Designing a minibinder against a plasmid stabilization protein

The binder covers a mostly helical face of its target, a plasmid stabilization protein from Bdellovibrionales, where oily and acidic side chains lie side by side, and reaches a loop near the end of the chain. The structures here are computed rather than measured, so every effect on binding is a prediction.

The target sequence, possibly one domain of the protein: MEAFGVQESDQFKFQMEEAILWLYSHNLEQSQEFADKKYLELQHEVNSLKNHLQRNPRMGQADDVSGIRRFPLYGGRFLATWLIIDAQKSVVLLEFIDSKYPKQMREFQMTVDPDDDGE

The starting binder, 93 residues long: KSILSLIIQKYKDEIVKDKAKLIAKAIALGISPDEISKQFDKFIYAMDELLRSLENGDSSDVPEILEKFLKYRKKYLKLKSKLKKKLKKKKKQ

Here is the predicted structure of the unmutated complex.
Amino acid sequence: MEAFGVQESDQFKFQMEEAILWLYSHNLEQSQEFADKKYLELQHEVNSLKNHLQRNPRMGQADDVSGIRRFPLYGGRFLATWLIIDAQKSVVLLEFIDSKYPKQMREFQMTVDPDDDGE
Amino acid sequence: KSILSLIIQKYKDEIVKDKAKLIAKAIALGISPDEISKQFDKFIYAMDELLRSLENGDSSDVPEILEKFLKYRKKYLKLKSKLKKKLKKKKKQ
């Protein structure tokens, strides 16, 4: 029994959504087929990462201080980060960062996290 | 079923979830949910109209529908942020 539960934080969901919409909008200028293709490629990479994290959450590169792990996606354009919560046998995806502007995306905080408090 | 249709449908589902959570929070704080519900329903209806447009149109409509979707999403995110700040302020009082 080695599978970890993989969860997405609200910040990760928001940043992933921003990345997807940017990618689709940008590539739509070439064609719908191209935009669809690139969308599916990104989704496949994210799903593949989630599947690997279930079995091997200690993949990627770990920050020595925080323990936050990271892995590049989409040819290095994006960076997924996560934290392992061993007591809960879970992985929480924290951020989905555009590698070119990682600090700027991190500071763009919508009030996207009332969900857990929402009741 | 196009990829854009899947994107819009997923976003509509998130708006529905957000509506339920924010209404519950408003009720817990003694705030009438009616205006919140009406505002969220306008965006849910807008998403459904975009989905119908994709189903009824052809590929030449996709850029215009995407632009409308992005415009609605921007307005929705502003509404959601404004409501969360309002409810957070009331919780502290």

The binder meets the target mainly through helices 1 and 3. Each variant is made from, and compared with, the working design, meaning the best so far. Swapped residues always belong to the binder, and the partners they touch belong to the target.

What do S2N, L4F, Y11A and K25R do together? In helix 1, L4 rests on target Y24, Y11 meets E17 and K25 grazes D117, while S2, in a loop, brushes Q32. The predicted loss is large. F4 keeps Y24, but A11 and R25 have no lasting partners, and the binder moves, breaking the salt bridge from its R73 to target E18. No single swap can be blamed.

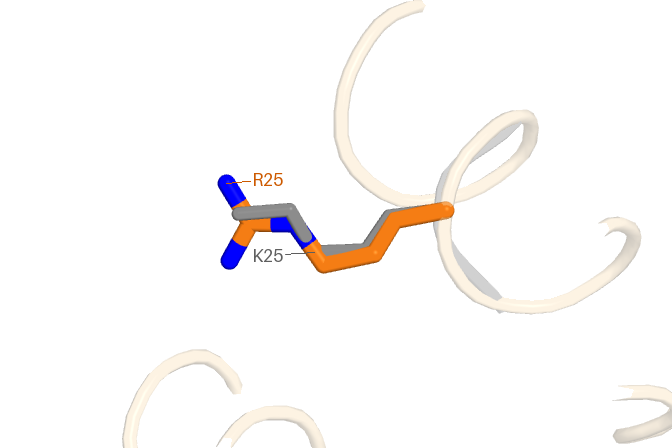
K25R, with the earlier binder overlaid on the new pose and no target residue near enough to draw; close-ups show old side chains gray, new ones orange and target residues blue. In every panel, a dashed line is a polar contact in that particular model; a bond that most other predictions lack is treated as absent in the text.

How does helix 3 take F69Y, L70G, R73W and L77I? F69, L70 and R73 all lie against target L21, R73 also forms salt bridges with E17 and E18, and L77 touches F14. The set is predicted to be tolerated, with no clear gain, and is not kept. G70 nearly loses L21, but Y69 hydrogen-bonds to E17 and W73 spreads across F14, E17, E18 and L21, perhaps offsetting the lost salt bridges.

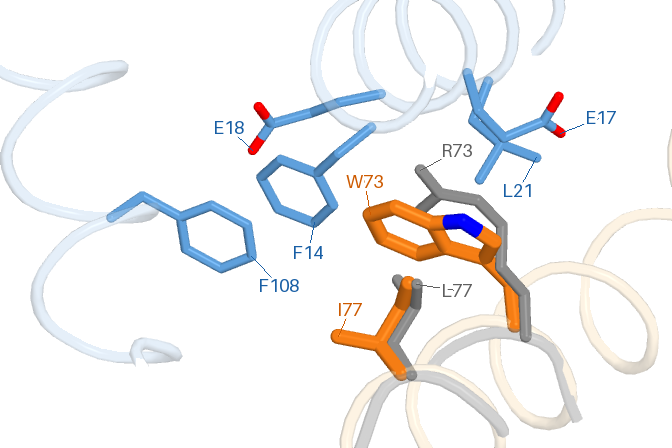
R73W and L77I near target F14, E17, E18 and L21, with the earlier binder overlaid on the new pose.

What follows from I3V, Y11S, S59A and K80E? I3 nestles among target Y24, D36, Y39 and L40, Y11 meets E17, S59 skims Q32, and K80 has no regular partner. The calculation disfavors this variant. V3 retains the same neighbors, whereas S11 lets go of E17. That loss may contribute, as may adding an acid against an acidic target.

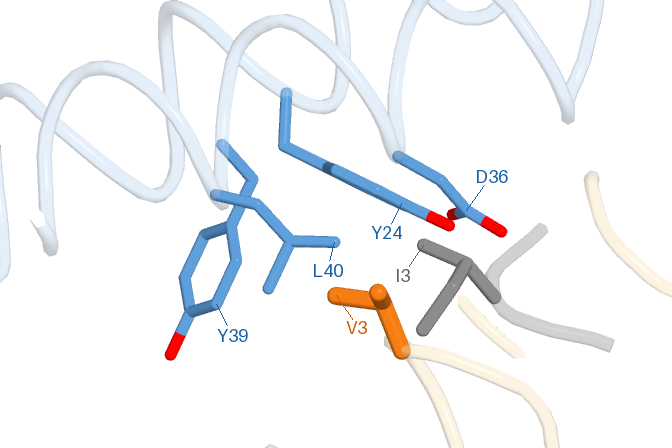
I3V beside target Y24, D36, Y39 and L40.

What about L66F alone, where the helix 3 leucine touches target S25 and L28? It is predicted to improve binding and becomes the working design. The phenylalanine keeps both partners and also reaches L21 and Y24, although binder P63 eases away from L28. The broad ring probably fills this largely nonpolar patch more completely.

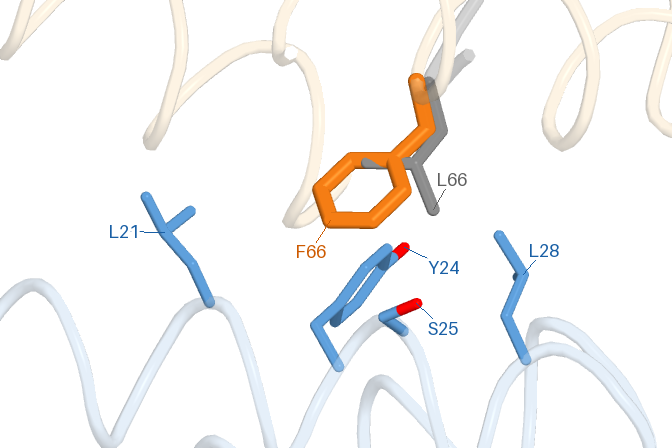
L66F among target L21, Y24, S25 and L28.

How do S2T, L4M, K25R and K88H fare? S2 brushes target Q32, L4 rests on Y24, K25 now pairs with D117, and K88 has no settled contact. The predicted effect is negative. M4 stays on Y24, but R25 lacks the salt bridge, and binder I3 and I7 both slip off Y24. Looser packing along helix 1 is a plausible cause.

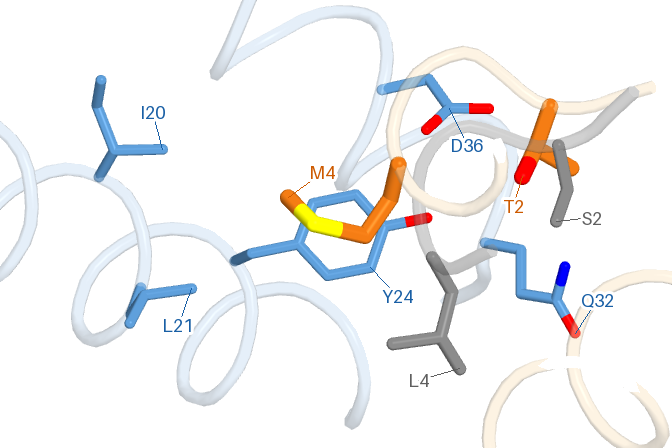
L4M and S2T near target I20, L21, Y24, Q32 and D36.

What happens with I3V, V62N, P63K and F69L? I3 sits by target Y39 and its neighbors, V62 touches L28 and Q32, P63 grazes L28, and F69 covers L21. These swaps are predicted to be very damaging. N62 hydrogen-bonds to Q32 but leaves L28, L69 leaves L21, and binder R73 loses L21 and E18. The new hydrogen bond seemingly cannot repay the uncovering of the two leucines.

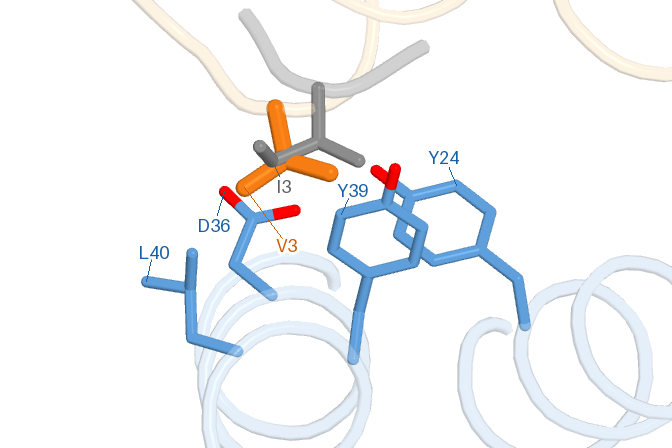
I3V with target Y24, D36, Y39 and L40.

What is the effect of R73Y, at the arginine that bridges to target E17 and E18 and leans on L21? The calculation strongly disfavors it. Tyrosine only skims E17, giving up both the charge pairing and the packing. The tryptophan tolerated earlier also lacked a charge but made broad contact, so the trouble is probably that tyrosine offers nothing in exchange.

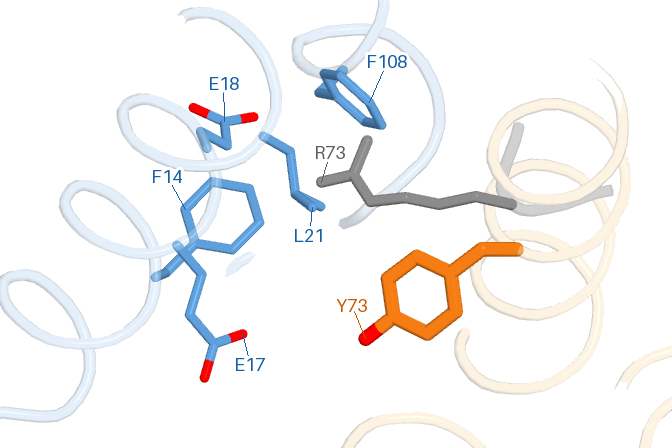
R73Y near target F14, E17, E18 and L21.

How does F66K compare, replacing the ring that lies over target L21, Y24, S25 and L28? A large loss is predicted. The modeling finds no reliable placement for the binder, so new contacts cannot be read. Lysine probably both removes the flat packing surface and brings a charge into an oily patch.

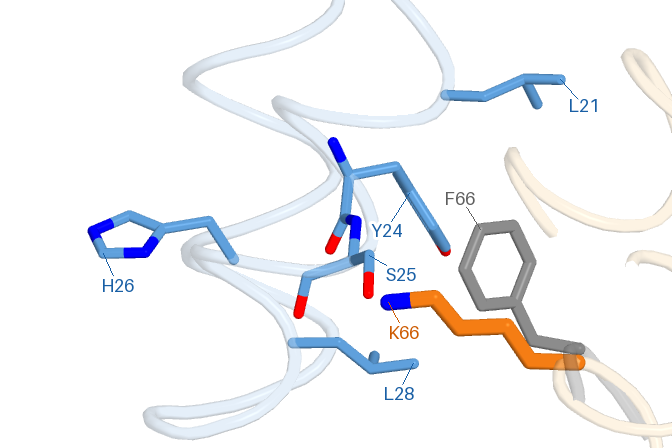
F66K by target L21, Y24, S25 and L28, with the variant overlaid on the earlier design's pose.

What does I3V do by itself, at the helix 1 site formed by target Y24, D36, Y39 and L40? The swap is predicted to be tolerated, and the working design stays as it is. Valine, one carbon shorter but still branched and nonpolar, reaches the same residues. This suggests that the earlier variants containing I3V suffered mainly from their other swaps.

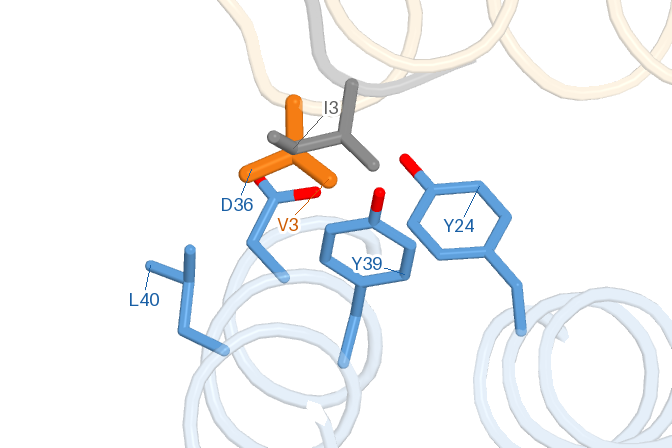
I3V against target Y24, D36, Y39 and L40.

Where do P63D, F66D, F69M and R73V lead? Along helix 3, P63 grazes target L28, F66 spans L21 to L28, F69 touches L21, and R73 pairs with E17 and E18. They are predicted to impair binding severely, and no dependable arrangement emerges. Losing the ring and the arginine while adding acids to face an acidic target offers several possible causes.

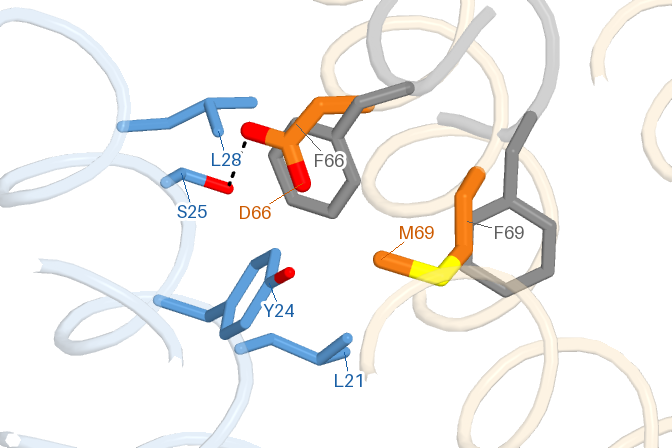
F66D and F69M near target L21, Y24, S25 and L28.

And I3N, K25R, R73M and L77M? I3 occupies the site by target Y39, K25 pairs with D117, R73 pairs with E17 and E18, and L77 currently touches V112. The predicted effect is strongly negative, with the binder's position left uncertain. Polar asparagine may suit the site less well than valine, but the removal of R73 could matter just as much.

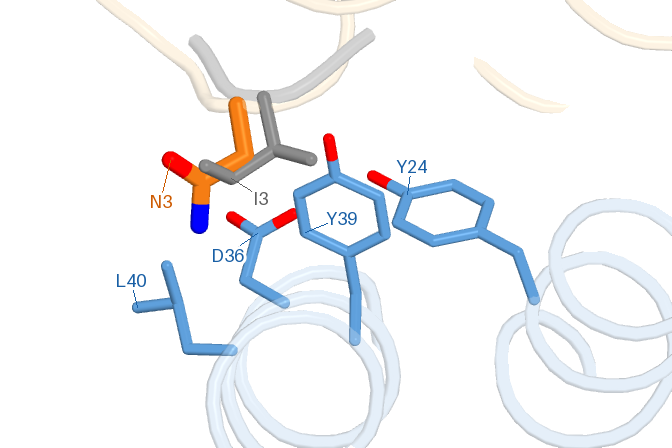
I3N beside target Y24, D36, Y39 and L40.

What comes of Y11V, E14L, P63K and K84I? Y11 meets target E17, binder E14 has no regular partner, P63 grazes L28, and K84 brushes D113. The combination is predicted to be advantageous, and all four swaps enter the working design. K63 lies along L28 and forms a salt bridge with E29, while I84 settles against T111, V112 and P114 in the target's loop. V11 and L14 touch little or nothing, so K63 and I84 are the likelier contributors, though neither is tested alone and K63 also appeared in a disfavored variant.

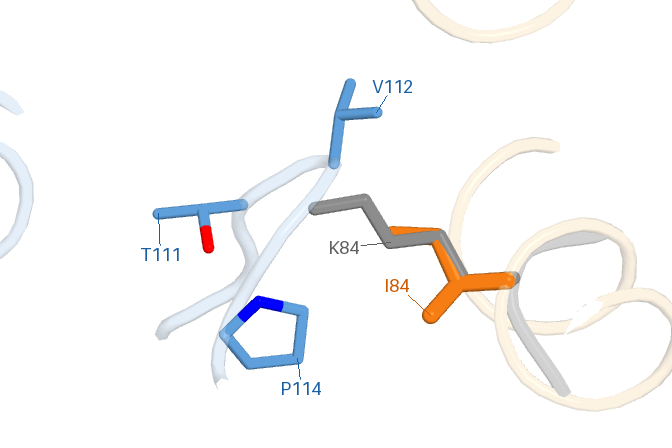
K84I by target T111, V112 and P114, with the earlier binder overlaid on the new pose.

How do L4F, V11K, F66M and K88I perform? L4 rests on target Y24, V11 skims E17, F66 covers its patch, and K88 brushes P114. The result is a predicted loss. M66 keeps the ring's partners, F4 adds L21 and Y39, K11 pairs with E17 and I88 meets P114, yet binder I7 comes off I20 and Y24. With gains as well as losses, the contacts do not clearly explain the outcome.

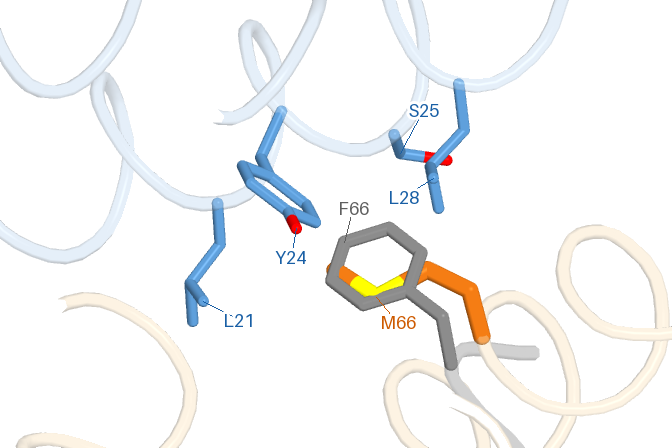
F66M among target L21, Y24, S25 and L28.

What does R73H make of the arginine's site against target E17, E18 and L21? It is predicted to impair binding. Histidine hydrogen-bonds to E17 and still touches L21, but the salt bridges disappear and binder F66 loses L21. Shorter and mostly uncharged, it seems only a partial substitute.

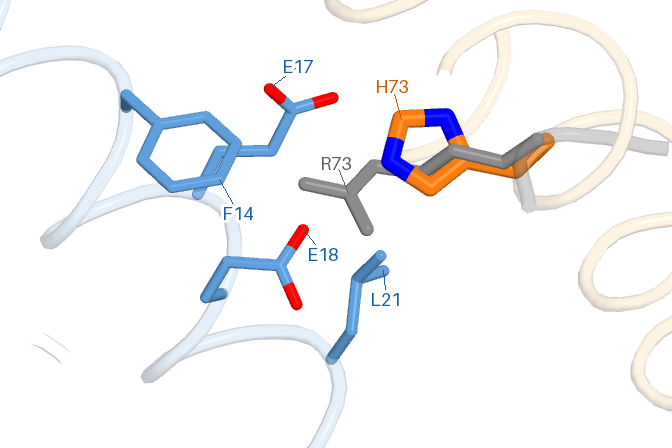
R73H near target F14, E17, E18 and L21.

What results from L4V, F66L, R73G and K80E? L4 touches target Y24, F66 spans L21 to L28, R73 pairs with E17 and E18, and K80 now hydrogen-bonds to the M110 backbone. The variant is heavily disfavored by the calculation. V4 holds Y24, but L66 keeps only that residue, G73 loses the arginine's partners, and E80 leaves M110. Helix 3 appears to surrender several anchors at once.

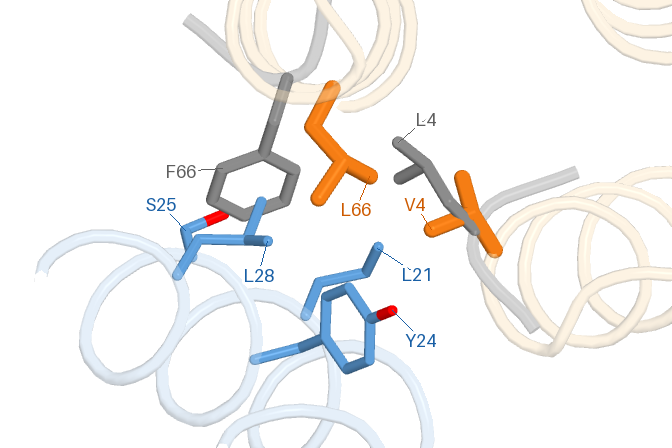
F66L and L4V near target L21, Y24, S25 and L28.

What about K10E, K25A, F66L and R73E? K10 has no lasting contact, K25 hydrogen-bonds to the backbone of target V112, F66 fills its patch, and R73 meets the glutamates. Here the prediction is a large loss. E10 lands near target E17 and E73 near E18, probably causing repulsion. A25 also drops its hydrogen bond, and L66 reaches only S25 and L28.

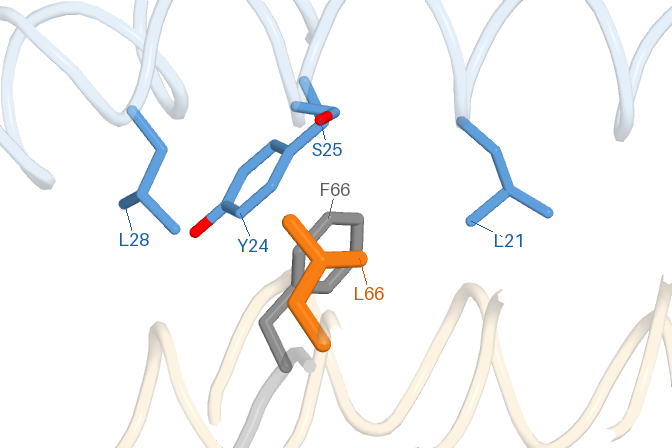
F66L beside target L21, Y24, S25 and L28.

How does S37K fare, at a helix 2 serine with no regular target contact? The predicted effect is neutral, and the swap is not kept. Lysine finds no partner either, so the extra positive charge presumably sits too far away to matter.

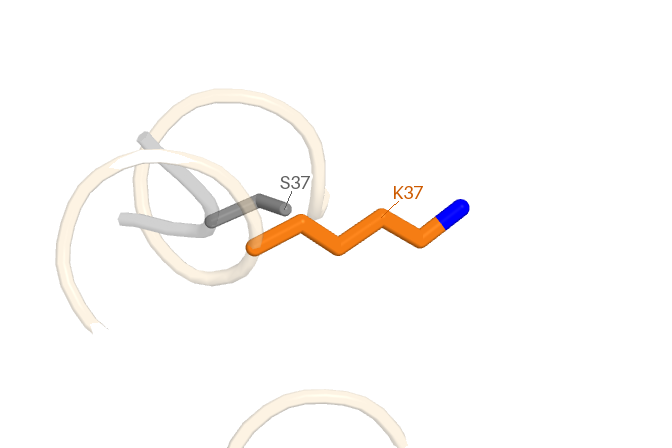
S37K, with no target residue near enough to draw.

The best design overall carries L66F, Y11V, E14L, P63K and K84I. It is strongly favored over the start by the calculation, and its interface is modeled with confidence.

Its sequence: KSILSLIIQKVKDLIVKDKAKLIAKAIALGISPDEISKQFDKFIYAMDELLRSLENGDSSDVKEIFEKFLKYRKKYLKLKSKLIKKLKKKKKQ

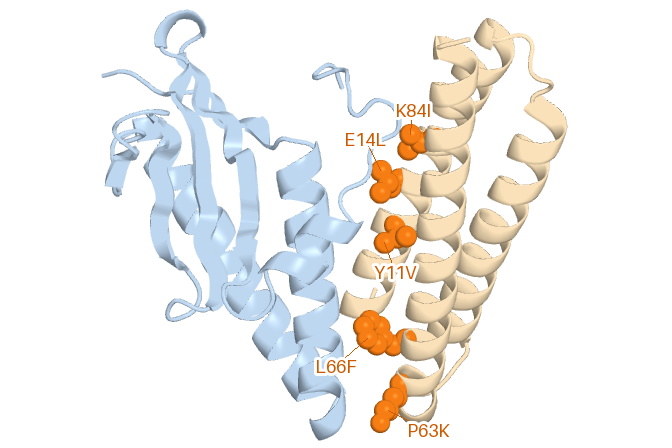
The final complex, with the target pale blue, the binder pale orange and side chains that differ from the start as orange spheres.

The predictions favor nonpolar cover for target L21, Y24 and L28, above all phenylalanine at binder position 66, flanked by V62, F69 and L70. On helix 1, they favor keeping L4 and I7 against Y24, with isoleucine or valine at position 3 by Y39 and L40. Target E17 and E18 are well served by arginine at position 73, which supplies both charge and packing; tryptophan is tolerated there, though seen only alongside other swaps. With less certainty, the predictions favor lysine at 63 for target E29, isoleucine at 84 for the loop around V112, and keeping K25 and K80 to hydrogen-bond to that loop's backbone. They argue against a charge at 66, tyrosine or histidine at 73, and acids facing the target's glutamates.